# Side-chain swaps in an antibody Fv against YoaA

A glutamate in a loop of the putative N-acetyltransferase YoaA was the most distinctive residue of this site, lying where the heavy chain (HC) and light chain (LC) of an antibody Fv both reached it. All structures and outcomes described here were computed predictions, and none was measured in an experiment.

Target sequence: MVTKDNPIKVFAIEIEGEAAGSIGIFPQTDIHEKSAEIGYWLSEKYWRNGIMSSAVRDIVKYGFDTFDIVRIYAKPFSSNERSQRVLEKAGFALEARLKKALYKNGEFMDELIYVRFKE

Starting Fv: VH: QVQLVQSGAEVKKPGSSVKVSCKASGYTSDTEFISWVRQAPGQGLEYLGIIFRSTGDPNYNEKFKGRVTITADKSTSTAYMELSSLRSEDTAVYYCARSRMRIVPSPPYPEVWGQGTMVTVSS VL: DVVMTQSPLSLPVTLGQPASISCRSSQSLLDSNGKSVLYWFQQRPGQSPRRLIYEASKRDSGVPDRFSGSGSGTDFTLKISRVEAEDVGVYYCMQKRGFQKTFGQGTKLEIK

The two are predicted to dock like this:
Amino acid sequence: MVTKDNPIKVFAIEIEGEAAGSIGIFPQTDIHEKSAEIGYWLSEKYWRNGIMSSAVRDIVKYGFDTFDIVRIYAKPFSSNERSQRVLEKAGFALEARLKKALYKNGEFMDELIYVRFKE
Amino acid sequence: QVQLVQSGAEVKKPGSSVKVSCKASGYTSDTEFISWVRQAPGQGLEYLGIIFRSTGDPNYNEKFKGRVTITADKSTSTAYMELSSLRSEDTAVYYCARSRMRIVPSPPYPEVWGQGTMVTVSS
Amino acid sequence: DVVMTQSPLSLPVTLGQPASISCRSSQSLLDSNGKSVLYWFQQRPGQSPRRLIYEASKRDSGVPDRFSGSGSGTDFTLKISRVEAEDVGVYYCMQKRGFQKTFGQGTKLEIK
Repeated sequence: MVTKDNPIKVFAIEIEGEAAGSIGIFPQTDIHEKSAEIGYWLSEKYWRNGIMSSAVRDIVKYGFDTFDIVRIYAKPFSSNERSQRVLEKAGFALEARLKKALYKNGEFMDELIYVRFKE
Repeated sequence: QVQLVQSGAEVKKPGSSVKVSCKASGYTSDTEFISWVRQAPGQGLEYLGIIFRSTGDPNYNEKFKGRVTITADKSTSTAYMELSSLRSEDTAVYYCARSRMRIVPSPPYPEVWGQGTMVTVSS
Repeated sequence: DVVMTQSPLSLPVTLGQPASISCRSSQSLLDSNGKSVLYWFQQRPGQSPRRLIYEASKRDSGVPDRFSGSGSGTDFTLKISRVEAEDVGVYYCMQKRGFQKTFGQGTKLEIK
């Protein structure tokens, strides 16, 4: 178990004894020090309603309980509707759409910012 | 605290079917699985199958595929196991058990077992 | 089609003495992270099974430290350092591979 001085930030998702994915929380620095970004992935085998949303809810609680932050956000691509639904089910709200902020494989994409605040 | 409460004992005739319920009370989660295990008198544990509660997607032990049907009703937090074409060797205590998605390195959530349901198959 | 083989099937033990139960898998139980996906269960007379050990060697919450698991891959052992009266029951190893589960035959622990 990691102490208060070096809390765990990256977690594995295990389903029925198998590694299924990962989720991480990354507190920011400087003028962003009260915010943290989350990132996650799940094996396609487990792309079912509820799995990733539950993990996201758990990491949000952990983040607010563990780090001195008030804001947790995620930045899915606009094309990634599955991630958007995961975040919505986990209580995140769409805060911004950054048009053409991303360039990958010869294509421009929008970047979405989904957010939850500490209560 | 989660508790799993199973339906009561049943006496069945050969060739019939039985459906055992397993109701979760207290805290539940979208990431729960319900497994079914049976134990014939004086015998060991035998796995029947598992269901992902939130999607209703089951997986079965091949030995029982075609005779066992596992379902879940998310709105009532109840899982069901139905075994058809009953034979005397299906006489057993049938258990349900809950497991849950784990976030490593956290310890796994407690595994919770129902009290068992005695199913007796006799002529 | 994983076969789990326990020995002994019957284990009479004197109170306060150690007990050791072996479990062998027909296939390696190592996952991609090098962890053995092997569990030990205890079933006291008249009760539902209770998980004791996960990942071959890690004790579940509330399990006394006189219980220890060891082994990796295909060969596993459950040890009780000092058997107490409450330890009477049947012990099962179990493997999980995705959504498939297989129990060993069980080892009945009795007090001499």

Residues are numbered sequentially along each chain, not by an antibody scheme, and binder residues are marked HC or LC. The glutamate, target E16, formed salt bridges with LC K96 and LC K101 and a hydrogen bond with HC S99. CDR-H3 ran alongside a target strand, pairing with the backbone of A12 and E14. CDR-H1 and CDR-H2 reached the target loop around R48 and the helix that follows it. Each step was made on the baseline, the best design up to that point, and judged against it.

1. The swap HC E32Y was predicted to stabilize binding. Neither the glutamate nor the tyrosine at this CDR-H1 position made steady contact with the target, so the effect was probably indirect. Elsewhere, HC Y109 gained a hydrogen bond to target D58, while HC M101 drew away from target I13 and LC V37 from target G17. Removing a negative charge may have suited a site rich in acidic residues. The variant became the baseline.

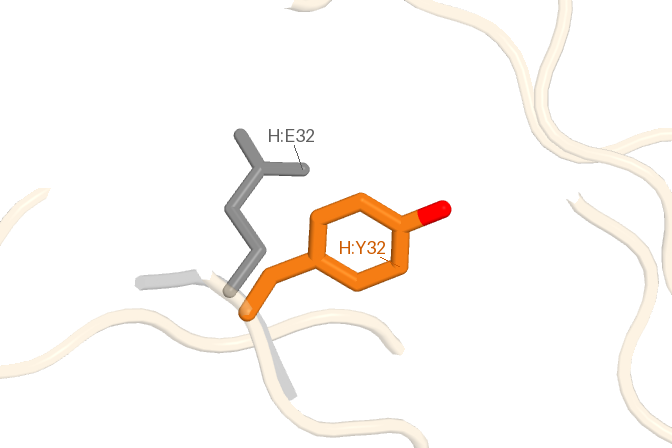
HC E32Y is shown with the old side chain gray and the new one orange; target residues, blue in close-ups, were too distant to be drawn here. The close-ups each come from a single predicted structure, whose polar contacts are dashed; the text counts only contacts that most of the models share.

2. Introducing HC S54G left the predicted affinity about the same. The CDR-H2 serine had rested against target N49 and hydrogen-bonded to its backbone, whereas glycine kept no steady contact. That bond was apparently worth little, as is common when water can serve as an alternative partner. The baseline kept its serine.

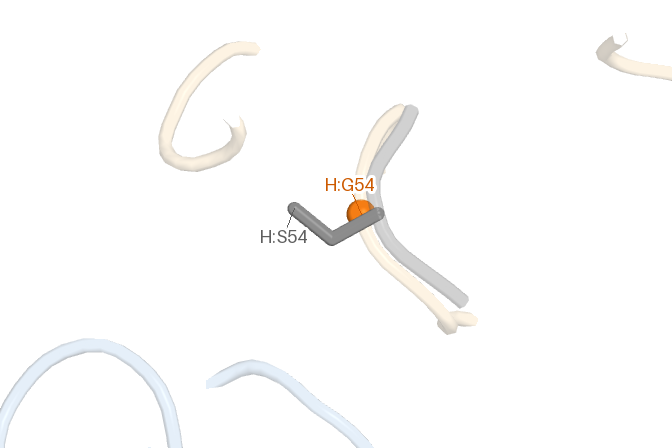
HC S54G is shown with the old binder laid onto the new pose and no target residue near enough to draw.

3. With LC D31N + R97W, modelled association was favored over the baseline. The CDR-L1 aspartate had sat close to the like charge of target E14, while the neutral asparagine only grazed target E18, A19 and K45. In CDR-L3, tryptophan lay against target K45, where arginine had found no steady partner. The pose shifted, bringing HC F33 and HC F52 against the beginning of the target helix and parting HC I50 from target E16. Relief of repulsion and new packing were both plausible causes, and this step could not separate them. Both swaps were carried forward.

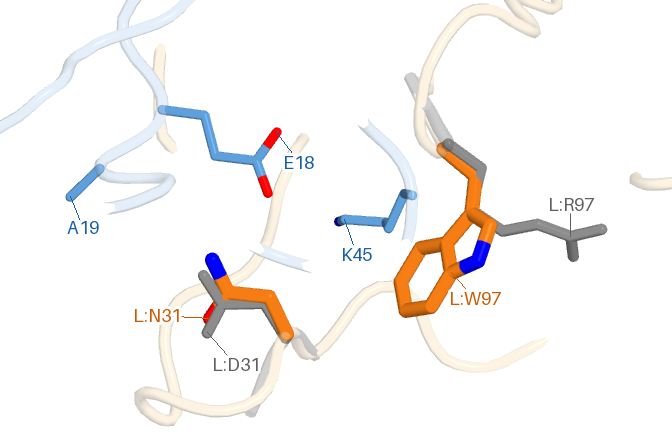
LC D31N + R97W is shown near target E18, A19 and K45, with the old binder laid onto the new pose.

4. Adding HC F33R + F52R was expected to make binding far weaker. HC F33 in CDR-H1 had covered target I15 and I51, and HC F52 in CDR-H2 had lain against target G50, I51 and S54. The variant could not be placed reliably on the target, so its contacts were unknown. Charged side chains were probably a poor match for this largely nonpolar surface, though neither swap could be blamed alone. The baseline stood.

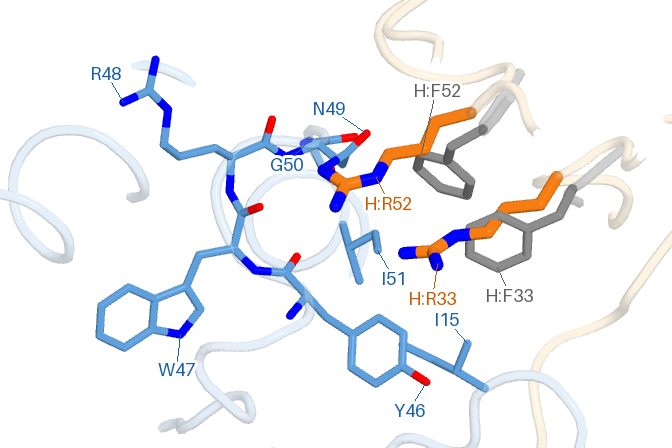
HC F33R + F52R is shown with target I15 and Y46 through I51, with the variant laid onto the earlier pose.

5. HC V104R + LC Y39R was expected to lower affinity. In CDR-H3, arginine kept the valine's backbone hydrogen bond and packing with target A12 but lost its contact with target E14. In CDR-L1, arginine bonded to the backbone of target E16, just as tyrosine had. These modest changes did not clearly explain the result, but adding positive charge near acidic residues was evidently no guarantee of improvement. The pair was dropped.

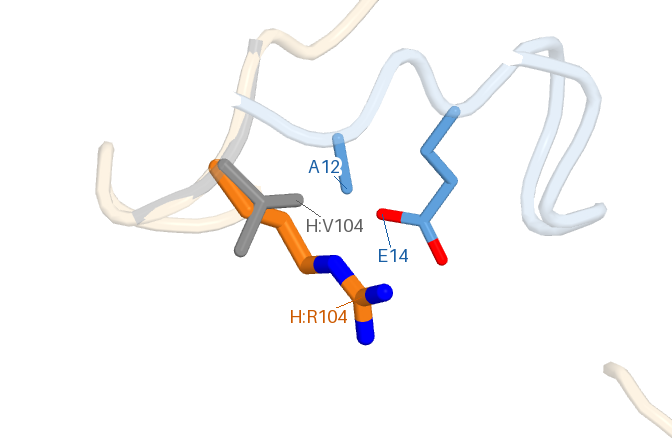
HC V104R is shown beside target A12 and E14.

6. With HC S35D in place, the binder underperformed the baseline in the prediction. The CDR-H1 serine had made only glancing contact with target E16, and aspartate put a second carboxylate next to it. The backbone hydrogen bond between HC R100 and target E16 also disappeared. Repulsion of the central glutamate was the likely cause, and serine was retained.

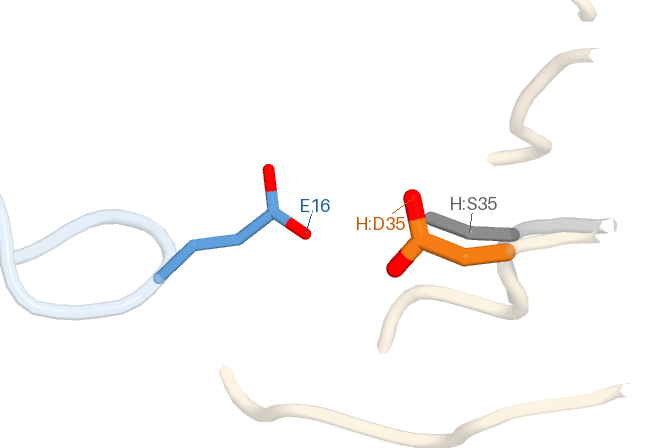
HC S35D is shown beside target E16.

7. For HC V104L, the computed verdict was neutral for binding. Leucine preserved the backbone bond and side-chain contact with target A12 but gave up the contact with E14, while HC I103 gained one with target D58. Since arginine had lost the same E14 contact in step 5, that loss alone probably did not account for the earlier result. The baseline kept valine.

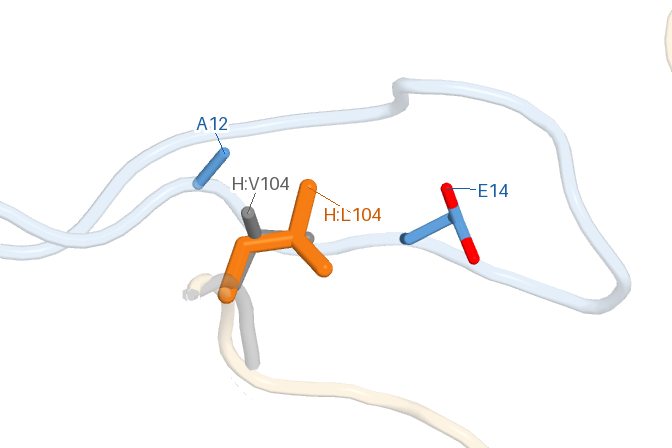
HC V104L is shown with target A12 and E14.

8. Introducing HC I103L + LC W97R increased the predicted affinity. In CDR-H3, isoleucine had contacted target F11 and A55, whereas leucine settled against F11 and I13, nonpolar neighbors on one face of the strand. The LC swap restored the original arginine, giving up the contact with target K45 and only brushing E18. The pose shifted: HC R100 formed a salt bridge with target D58 and HC I50 returned to target E16, while HC F33 and HC F52 lost the contacts gained in step 3. Leucine may have fitted the strand better, but its share of the gain was not isolated. Both swaps entered the baseline.

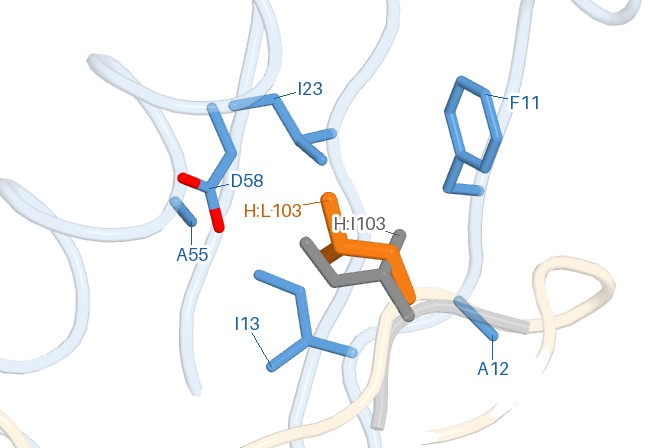
HC I103L is shown among target F11, A12, I13, I23, A55 and D58.

9. For the binder carrying HC F33L, predicted association was favored over the baseline. Phenylalanine had pressed against target I15, while the smaller leucine only skimmed I15 and E16, so local packing did not explain the gain. Nearby, HC Y32 now met target I51, and HC D30 hydrogen-bonded to target S54, though it also approached the like charge of D58. Losses included the salt bridge from HC R102 to target E14 and the contact of HC L103 with target I13. A smaller nonpolar residue may have let CDR-H1 settle against the helix. The swap was kept.

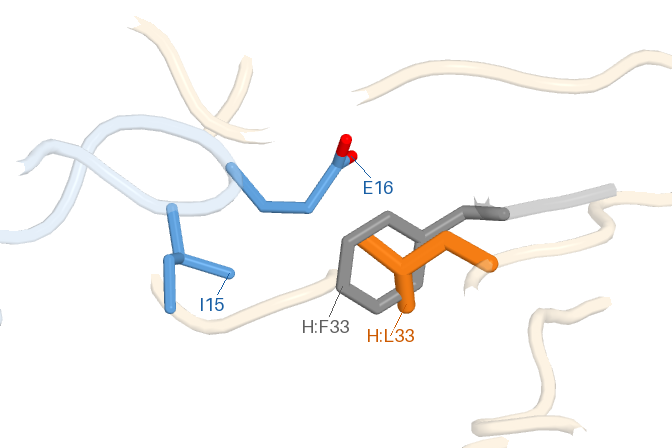
HC F33L is shown beside target I15 and E16.

10. Adding HC L33D + LC R97S was predicted to weaken binding greatly. The leucine had lightly touched target I15 and E16, and the arginine E16, but neither replacement held a steady contact. The pose shifted, and HC D30 lost its bonds to target S54 and R57, although HC R102 regained its salt bridge with target E14. Together with step 4, this suggested that HC position 33 tolerated charge of either sign poorly, though a second swap was present each time. The baseline was unchanged.

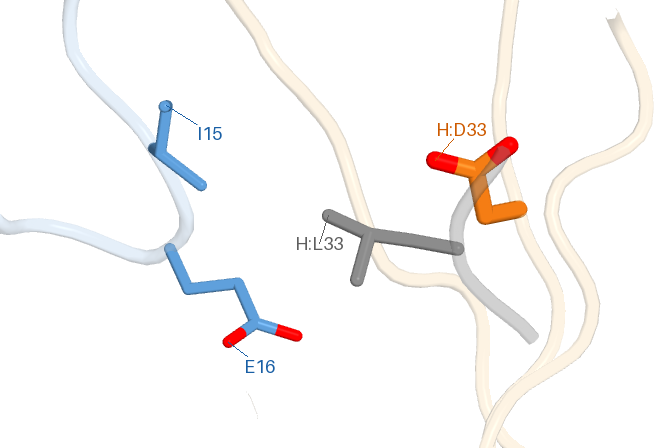
HC L33D is shown with target I15 and E16.

11. HC I50N was expected to reduce affinity. The CDR-H2 isoleucine had lain against target E16, which asparagine scarcely reached. HC L33 moved into contact with that glutamate, but LC F99 lost its contact with target I15. A glutamate has a nonpolar stem as well as a charged tip, and isoleucine probably enclosed it better than a polar amide could. Isoleucine stayed.

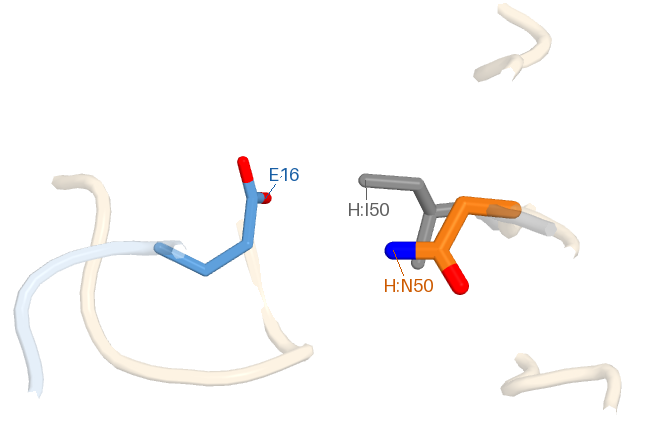
HC I50N is shown next to target E16.

12. With HC V104W + S106E in place, the modelled binder fell short of the baseline. Tryptophan kept the backbone bond to target A12 and the contact with E14, and added packing against A12. Glutamate, also in CDR-H3, leaned on target F11, which serine had only grazed. The added contacts did not explain the decline; crowding by the large ring, or a charge beside a nonpolar surface, may have outweighed them. Neither swap was kept.

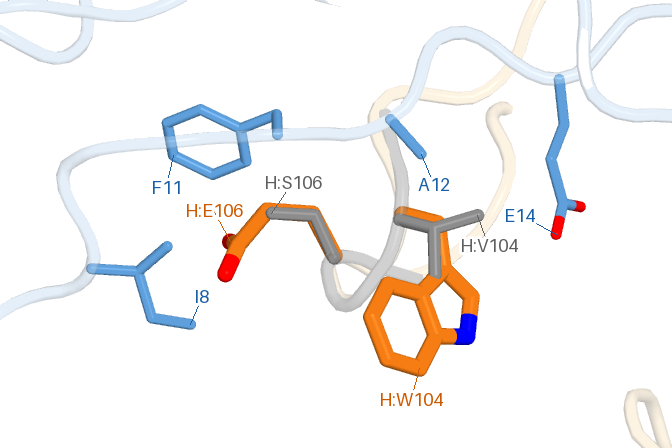
HC V104W + S106E is shown with target I8, F11, A12 and E14.

13. The swap HC D30Y was computed to destabilize binding. The CDR-H1 aspartate had formed a salt bridge with target R57 and a hydrogen bond with target S54, whereas tyrosine merely brushed S54. HC T31 picked up contacts with target N49 through I51, but HC Y32 lost its hold on I51. The aspartate's polar bonds were apparently worth more than the cost of sitting near target D58, and it remained in the baseline.

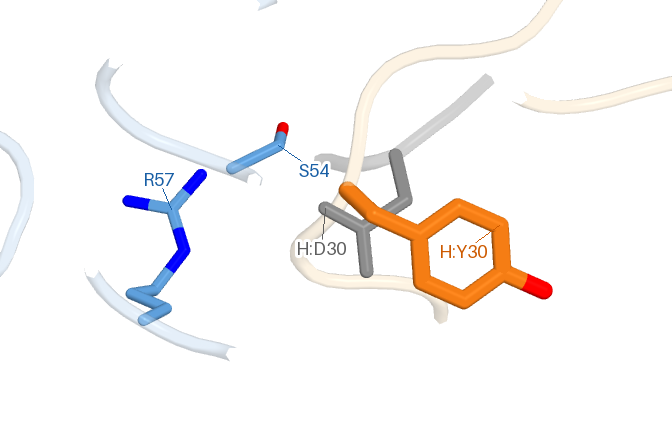
HC D30Y is shown near target S54 and R57.

14. Introducing HC T55S + R100L sharply decreased the predicted affinity. The CDR-H2 threonine had nestled against target R48 and N49 and hydrogen-bonded to N49, while serine offered only a bond to the N49 backbone. In CDR-H3, leucine made a backbone bond with target E16 but could not replace the arginine's salt bridge to target D58 or its hydrogen bond to target S54. HC D30 and HC Y32 also lost contacts with the helix. Loosening at both loop and helix probably explained the size of the loss, though the swaps were not tested separately. The baseline stood.

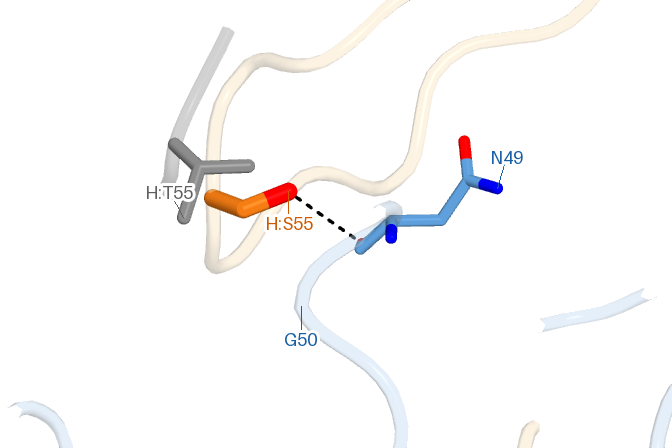
HC T55S is shown near target N49 and G50, with the old binder laid onto the new pose.

The best design of the series was the baseline set in step 9, carrying HC E32Y + F33L + I103L and LC D31N. It was predicted to bind far better than the starting Fv, and its interface was modelled with confidence.

Final Fv: VH: QVQLVQSGAEVKKPGSSVKVSCKASGYTSDTYLISWVRQAPGQGLEYLGIIFRSTGDPNYNEKFKGRVTITADKSTSTAYMELSSLRSEDTAVYYCARSRMRLVPSPPYPEVWGQGTMVTVSS VL: DVVMTQSPLSLPVTLGQPASISCRSSQSLLNSNGKSVLYWFQQRPGQSPRRLIYEASKRDSGVPDRFSGSGSGTDFTLKISRVEAEDVGVYYCMQKRGFQKTFGQGTKLEIK

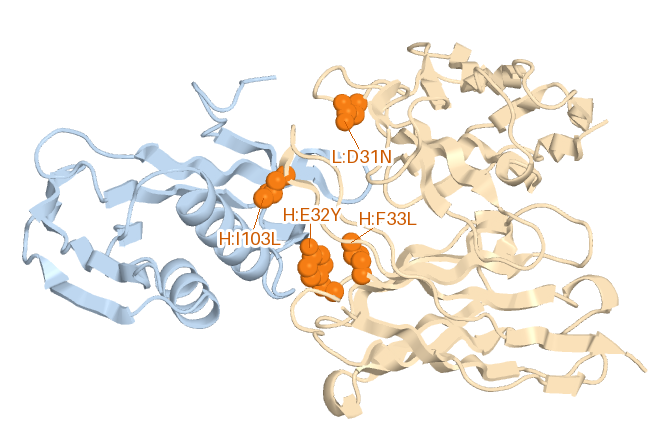
The whole final complex is shown with the target pale blue, the binder pale orange and the side chains that differ from the start as orange spheres.

Overall, the predictions favored a binder that surrounded target E16 with positive charge (LC K96 and LC K101), a hydrogen-bond donor (HC S99) and nonpolar walls (HC I50 and LC F99), although of these only HC I50 was varied. Nearby, leucine was preferred to phenylalanine at HC 33, and the best design had a neutral residue at LC 31. Along the target strand, the favored arrangement paired the backbones of HC R102 and HC V104 with the target, with leucine at HC 103 against target F11 and either valine or leucine at HC 104. At the helix, it matched charges, HC D30 with target R57 and HC R100 with target D58, and placed HC Y32 and HC F52 against target I51, while HC T55 held the adjoining loop.

The predictions disfavored an acid at HC 35 beside target E16, a polar amide at HC 50 and tyrosine in place of HC D30. Less directly, the paired swaps argued against charge at HC 33 or HC 52, very large side chains at HC 104, and giving up HC T55 together with HC R100.